Scientist: The target is a TfoX N-terminal domain-containing protein from Bacteroidota: MTEAEKHFAELAAKMPEAQQGKMFGALCLKASNGKTFLLSKNENIAIKLSGELLEEALDLSGASIFEPSEGKKMNGWVQIPVEHQNRWKDFAQSAFEEVEKTAKKP

The starting design is a 74-residue minibinder: SEEEVEEALFSFGILIALAKENGLSSRFIAEAEEAYRAFKENGGNDREVRRRFKRVYNRLFDEVDEAEAAREAA

Modelled complex:
């Protein structure tokens, strides 16, 4: 079990309402509607965020918008390094709640 | 390099998964999965395989980005 897998498992254990999944070798968390809001990548966690939370996450040292290739930023997805793992749960919980709102019919 | 290949495959795989979640064409998703597999099997050594990978990757990124924006607007 890699360090990344261990960190993900610890985070997932704190979020029992989220569904654990896997996307092409990346461990992920999904809301009840099946939408993914968190991904594990290397020793980092990428979280779907918006608004003030997105800006707050980007202020963390080493955090960045997920950029799969140079100049291609996936807006709303913030990669938060393991050095800030004490912040993962708070951001992940907020992302879960926001995605749950999107799934509900107005 | 081997690390660059692994990072490219990870990024592509994430885009494929998001494309599925956003209901993009299953024909296009199959094309993307095939390009992914060919690149992984080749280790990024074949120029033609790399070119196809990059072309499909860029289209996949654009389609996923557009779909995500439409979801937020809805």
């Amino acid at each position: 079990m890699t360090e990344a897998e261990k960190h993900f498992a610890e985070l997932a254990a704190k979020m029992p309402e989220a569904q654990q999944g896997k996307m092409f070798g990346a461990l992920c968390l999904k809301a009840s509607n099946g939408k993914t809001f968190l991904l594990s990548k290397n020793e980092n966690i990428a979280i779907k965020l918006s608004g003030e939370l997105l800006e707050e996450a980007l202020d963390l040292s080493g955090a960045s918008i997920f950029e799969p290739s140079e100049g291609k930023k996936m807006n709303g997805w913030v990669q938060i390094p393991v050095e800030h793992q004490n912040r993962w749960k708070d951001f992940a919980q907020s992302a879960f709640e926001e995605v749950e709102k999107t799934a509900k019919k107005p | 390099s081997e690390e660059e290949v692994e990072e490219a495959l990870f990024s592509f795989g994430i885009l494929i998964a998001l494309a599925k979640e956003n209901g993009l064409s299953s024909r296009f998703i199959a094309e993307a999965e095939e390009a992914y597999r060919a690149f992984k099997e080749n280790g990024g050594n074949d120029r033609e395989v790399r070119r196809r990978f990059k072309r499909v990757y860029n289209r996949l990124f654009d389609e996923v980005d557009e779909a995500e924006a439409a979801r937020e607007a809805a």

How does it sit?

Colleague: Nothing here is measured in a lab; every structure and outcome is computed. Binder helix 1 lays F10, I14, A17 and L18 against a largely hydrophobic target surface including M23, L39, F66 and M74. Helix 2 meets target F24, and helix 3 runs past target lysines K35, K48, K72 and K73. This design is the reference until a better candidate replaces it.

Scientist: Does F10K with L18V improve complementarity at the interface?

Colleague: F10 rests on target A26, K41 and F66, and L18 on target M74. No, predicted binding worsens. No reliable pose emerges; lysine may be unwelcome on a greasy patch beside another lysine.

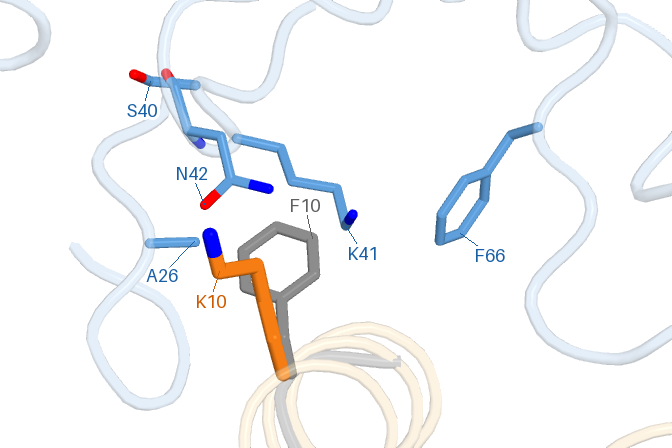
F10K overlaid on the reference pose near target A26, K41 and F66, with the old side chain gray, the new orange and target residues blue. Dashes in these pictures mark polar contacts in a single prediction; the discussion ignores those that don't recur across predictions.

Scientist: What is the expected outcome of G13S, A17T, Y57H and E72A?

Colleague: G13 grazes target F24, A17 meets target M23, Y57 lies against target K72, and E72 pairs with target K48. Predicted binding improves, so this becomes the reference. A72 loses the salt bridge while the others keep their partners. The pose shifts, bringing F10 and F14's predecessor, I14, onto target P68 and letting N58 hydrogen-bond to target K72. That reseating may explain the gain.

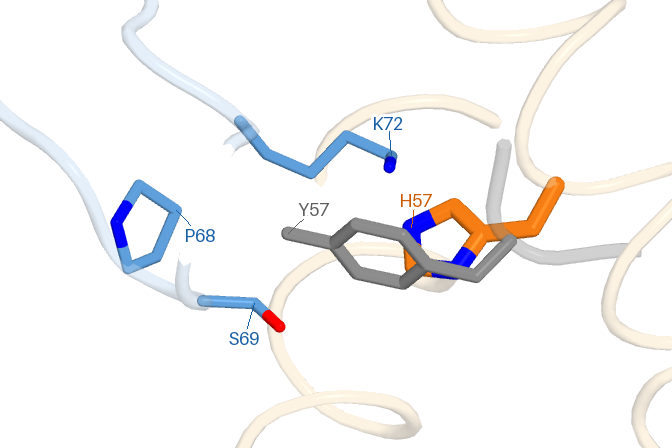
Y57H near target P68, S69 and K72.

Scientist: What happens when the binder carries S11M, S13L, E21Q and D65L?

Colleague: S11 touches target P68, S13 grazes target F24, and D65 hydrogen-bonds to target N75. E21 forms a salt bridge with target K30 and hydrogen bonds with target T36. Predicted binding deteriorates sharply, leaving no dependable pose. Lost polar contacts or added bulk could be responsible.

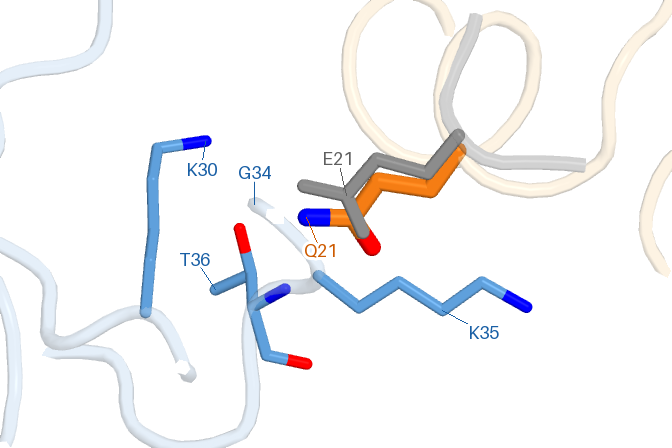
E21Q overlaid on the reference pose near target K30, K35 and T36.

Scientist: Do L15M, E21R, F61G and E68I improve the fit?

Colleague: L15 has no steady partner, E21 and E68 pair with target K30 and K48 respectively, and F61 leans on target K72 and K73. No, modelled binding worsens. The placement is uncertain, but losing acids and adding arginine plausibly suits these lysines poorly.

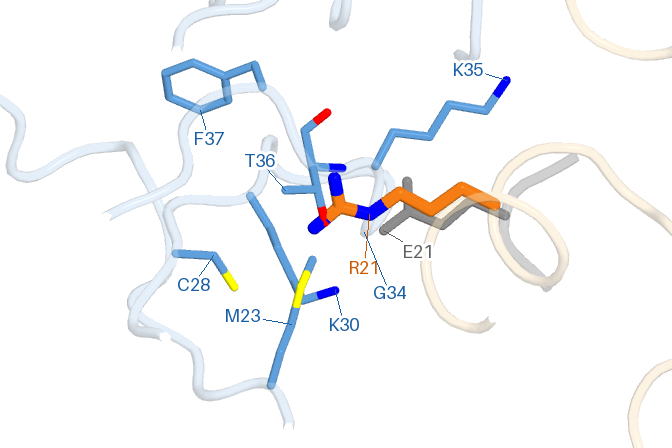
E21R overlaid on the reference pose near target K30, K35 and T36.

Scientist: What should I expect from F61Q alone?

Colleague: It replaces the helix 3 ring lying against target K72 and K73. Expect diminished binding. The binder finds no convincing pose, perhaps because a flat ring supports the lysines' hydrocarbon stems better than flexible glutamine.

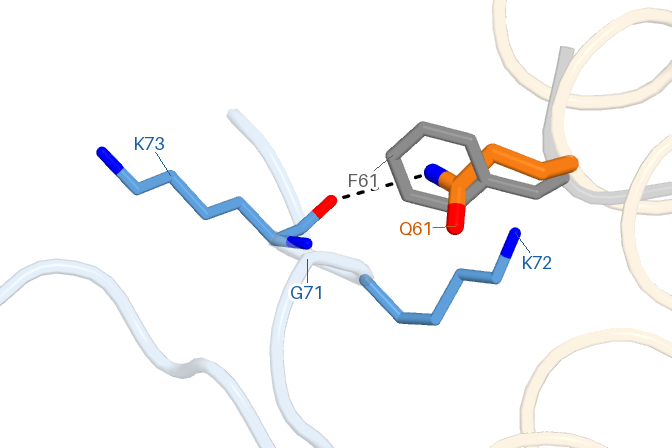
F61Q near target G71, K72 and K73.

Scientist: What happens to binding with D65Q?

Colleague: D65, on helix 3, hydrogen-bonds to target N75. Predicted binding improves, and the substitution is kept. Q65 rests against N75 and hydrogen-bonds to the backbone of target K73, while binder L15 gains target M74. Glutamine's longer reach and ability to donate hydrogen bonds probably help.

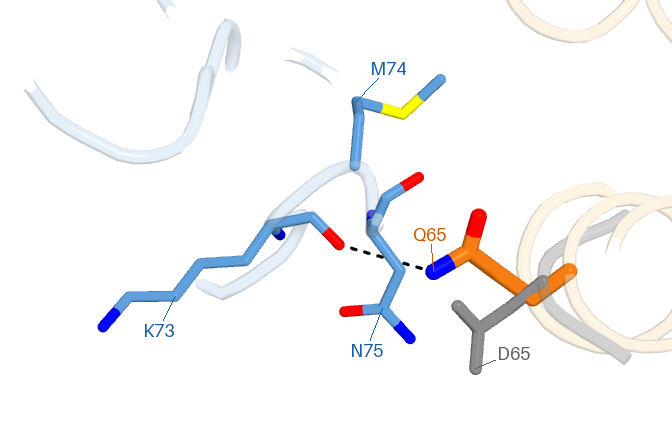
D65Q near target K73, M74 and N75.

Scientist: Do I14F and F61H improve complementarity?

Colleague: I14 contacts target L39, F66 and P68, and F61 spans target K72 through M74. Yes, modelled binding improves, and both carry forward. F14 reaches target M23, L39, F66, M74 and W77, apparently filling the hydrophobic surface better. H61 keeps a ring against target K72 and hydrogen-bonds to the K73 backbone. Either substitution could drive the gain.

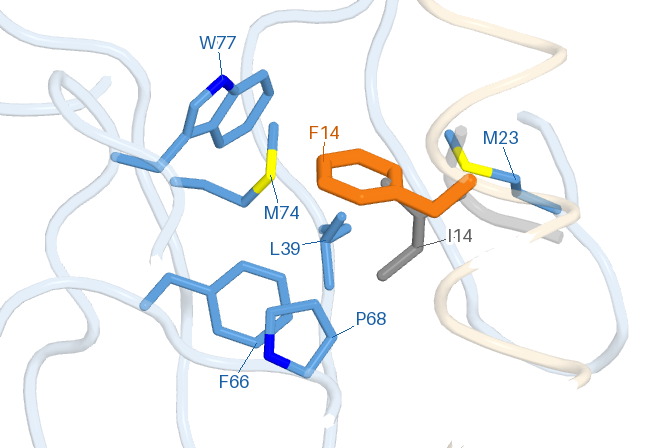
I14F among target M23, L39, F66, M74 and W77.

Scientist: What is the expected outcome of F10Y with Q65L?

Colleague: F10 sits among target F24, A26, K41, F66 and P68; Q65 touches target M74 and the K73 backbone. Probably diminished binding, by the prediction. Y10 loses target F24, and L65 keeps M74 but loses the backbone hydrogen bond, which leucine's side chain cannot make. Either loss may matter.

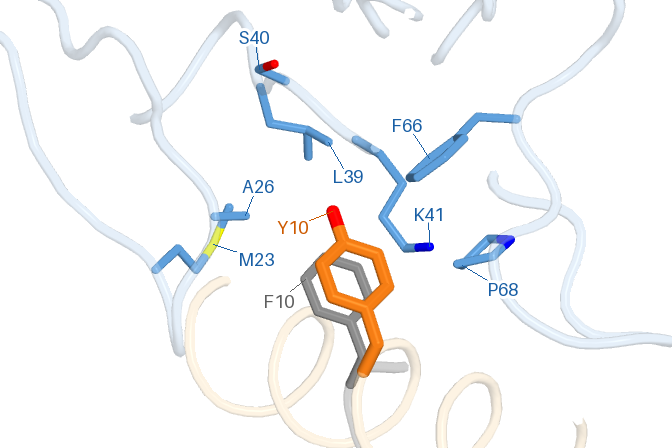
F10Y near target A26, K41, F66 and P68.

Scientist: What happens with E7R, F10L, L18D and V64A?

Colleague: F10 occupies that same patch. The others touch lightly: E7 at target P68 and S69, L18 at target M74 and W77, and V64 at M74. Predicted binding deteriorates greatly. The binder sits differently, with none of these positions in steady contact. Removing a ring and putting charge beside hydrophobic residues may dislodge helix 1.

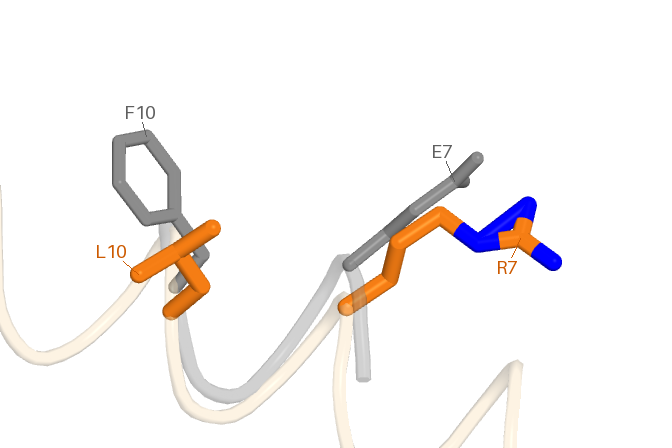
F10L and E7R, with the old binder overlaid on the new pose.

Scientist: Do T17S, H57D and N58E improve the fit?

Colleague: T17 touches target M23, while H57 leans on target K72 and N58 hydrogen-bonds to it. No, computed binding worsens. S17 keeps its partner and D57 gains a salt bridge to K72, but E58 disengages and binder Q65 trades its target K73 hydrogen bond for one to N75. The new charge pair apparently cannot repay the losses.

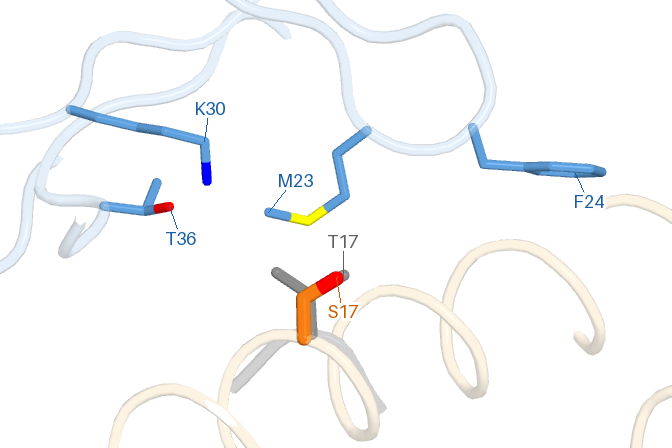
T17S near target M23, F24, K30 and T36.

Scientist: What should I expect from F10I alone?

Colleague: It removes the ring between target F24, A26, K41, F66 and P68. Expect greatly diminished binding. In a different pose, I10 meets target M23, L39, P68, M74 and W77, largely where binder F14 sits in the reference. The ring seems to hold this design in register.

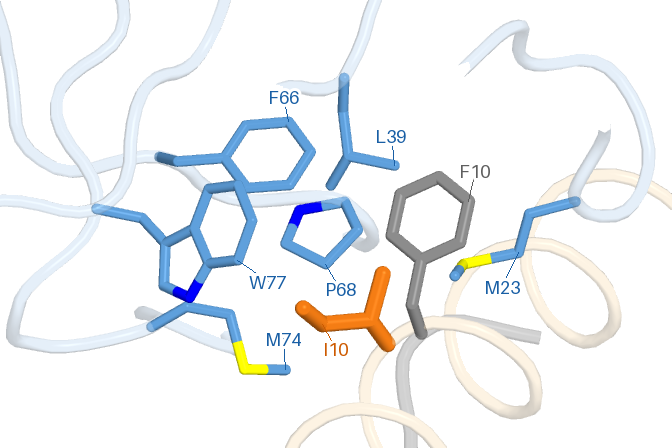
F10I near target M23, L39, M74 and W77, with the old binder overlaid on the new pose.

Scientist: What happens with F10H, L18F and E21D?

Colleague: F10 covers its usual patch, L18 brushes target M74 and W77, and E21 engages target K30, K35 and T36. Modelled binding deteriorates sharply. The pose shifts: H10 holds only target F24, F18 takes over M74 and W77 from binder F14, and D21 loses the salt bridge. The rings may compete, and aspartate may be too short.

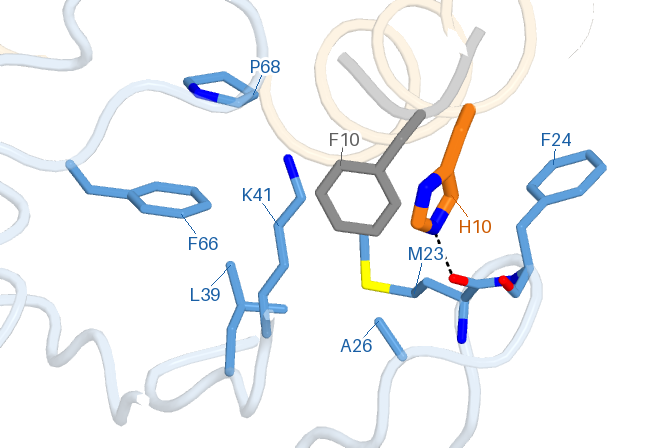
F10H near target F24, A26, K41 and F66.

Scientist: Do S13D and K40H improve complementarity?

Colleague: S13 touches target F24; K40, on helix 2, has no steady partner. Yes, predicted binding improves, giving a new reference. D13 hydrogen-bonds to the F24 backbone, and binder H40 and E6 settle against that residue. F10 adds target M23 and L39, although T17 loses M23. Enclosing F24 more fully probably helps.

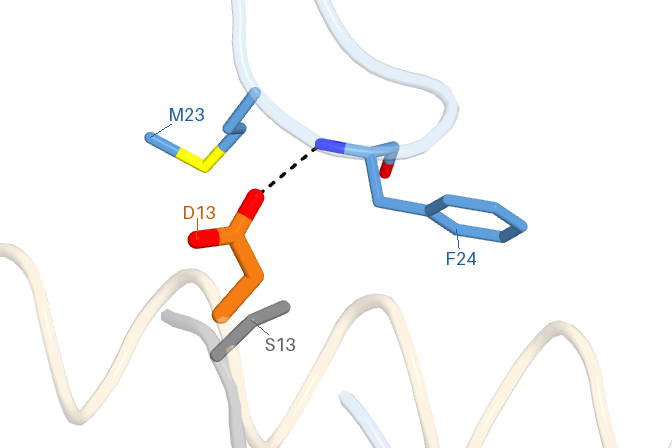
S13D near target M23 and F24.

Scientist: What is the expected outcome of G23N, E34R and R71E?

Colleague: Binder G23, in a loop, and E34, on helix 2, make no lasting contact; R71 sits near the like-charged target K35 and K48. Expect improved binding, so all three are kept. E71 forms salt bridges with both lysines and touches target T102, and E68 gains a hydrogen bond to target W77. N23 and R34 stay unengaged, making the reversal at 71 the likeliest cause, though it isn't tested alone.

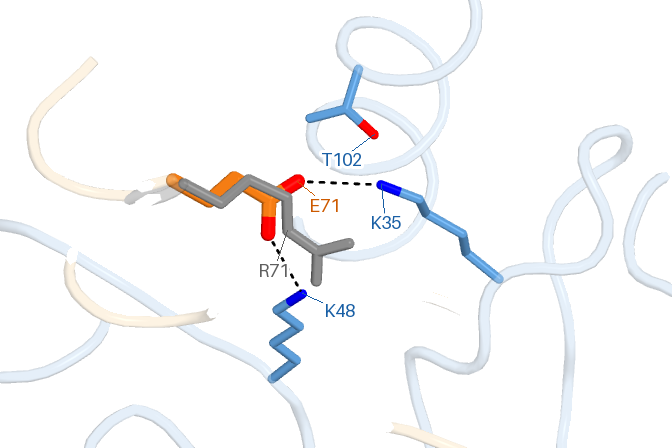
R71E near target K35, K48 and T102.

Scientist: What happens when this reference carries F10I?

Colleague: F10 now contacts target M23, F24, A26, L39, K41, F66 and P68. Predicted binding stays about level, and the reference stands. I10 reaches just target F24, G25 and K41, and S11 loses a hydrogen bond to target S69. The contacts gained since the earlier F10I candidate may cushion the change.

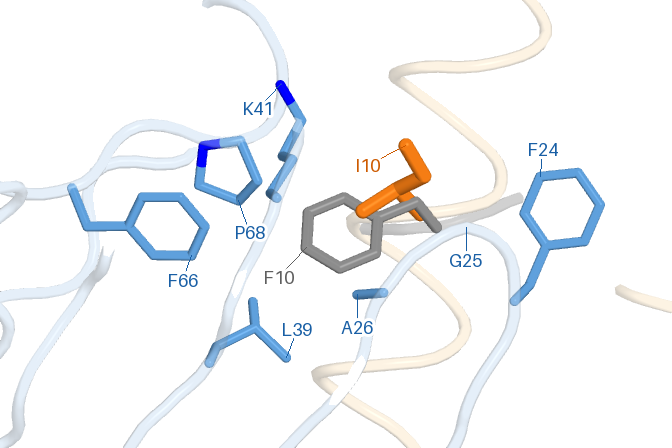
F10I near target F24, G25 and K41.

Scientist: Does Y36M improve the fit?

Colleague: Y36, on helix 2, only skims target F24. No, modelled binding is essentially unchanged, so tyrosine stays. Methionine skims it too, suggesting this position contributes little.

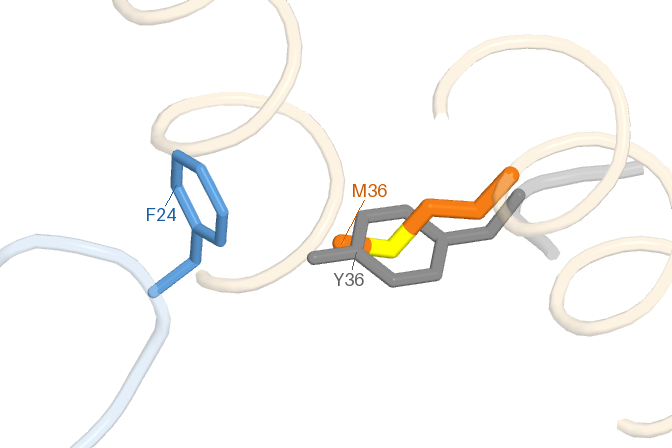
Y36M near target F24.

Scientist: What should I expect from F10I with H57I?

Colleague: F10 covers that broad patch, and H57 rests on target K72. Expect greatly diminished binding. I10 retains only target F24 and K41, I57 hardly reaches K72, and binder E6 leaves F24, though binder N23 gains target P106. Since F10I alone is tolerated here, the cost probably comes from losing the ring at 57, by itself or in combination.

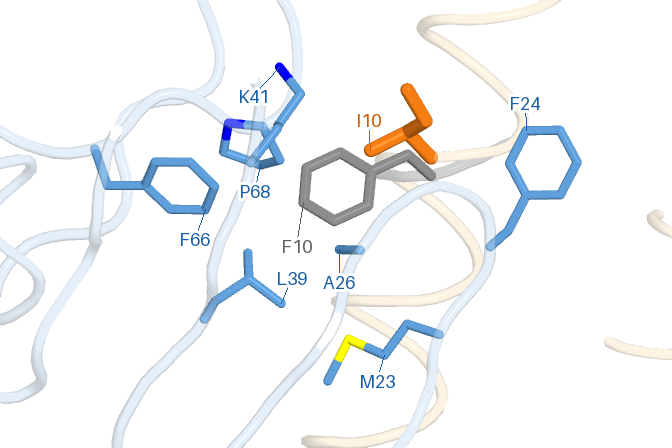
F10I near target F24, K41 and F66.

Scientist: Which design comes out best overall?

Colleague: The reference carrying G13D, I14F, A17T, G23N, E34R, K40H, Y57H, F61H, D65Q, R71E and E72A. It is predicted to bind far better than the start, with a confidently modelled interface: SEEEVEEALFSFDFLITLAKENNLSSRFIAEAERAYRAFHENGGNDREVRRRFKRVHNRLHDEVQEAEAAEAAA

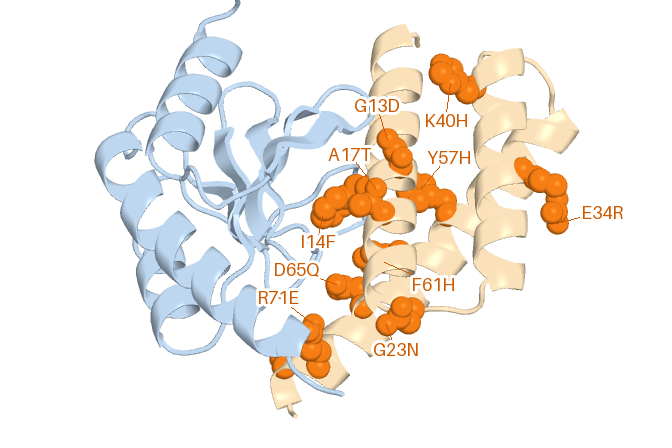
The final complex, with the target pale blue, the binder pale orange and side chains that differ from the start as orange spheres.

Scientist: So what does this target want from a binder?

Colleague: The predictions favor phenylalanines at binder positions 10 and 14, covering the hydrophobic surface around target M23, L39 and F66, with D13 and H40 enclosing target F24. On helix 3 they favor rings at 57 and 61 against target K72, and side chains like H61 and Q65 that hydrogen-bond to the target K73 backbone. They also favor glutamates at 21, 68 and 71, facing target K30, K48 and K35. Many of these preferences are inferred from grouped substitutions.

Candidates fare worse in the predictions when they strip those acids, put charge at 10 or 18, or drop the helix 3 rings, even in exchange for a salt bridge. Isoleucine at 10 is tolerated only in an otherwise well-supported interface, so phenylalanine remains the safer choice.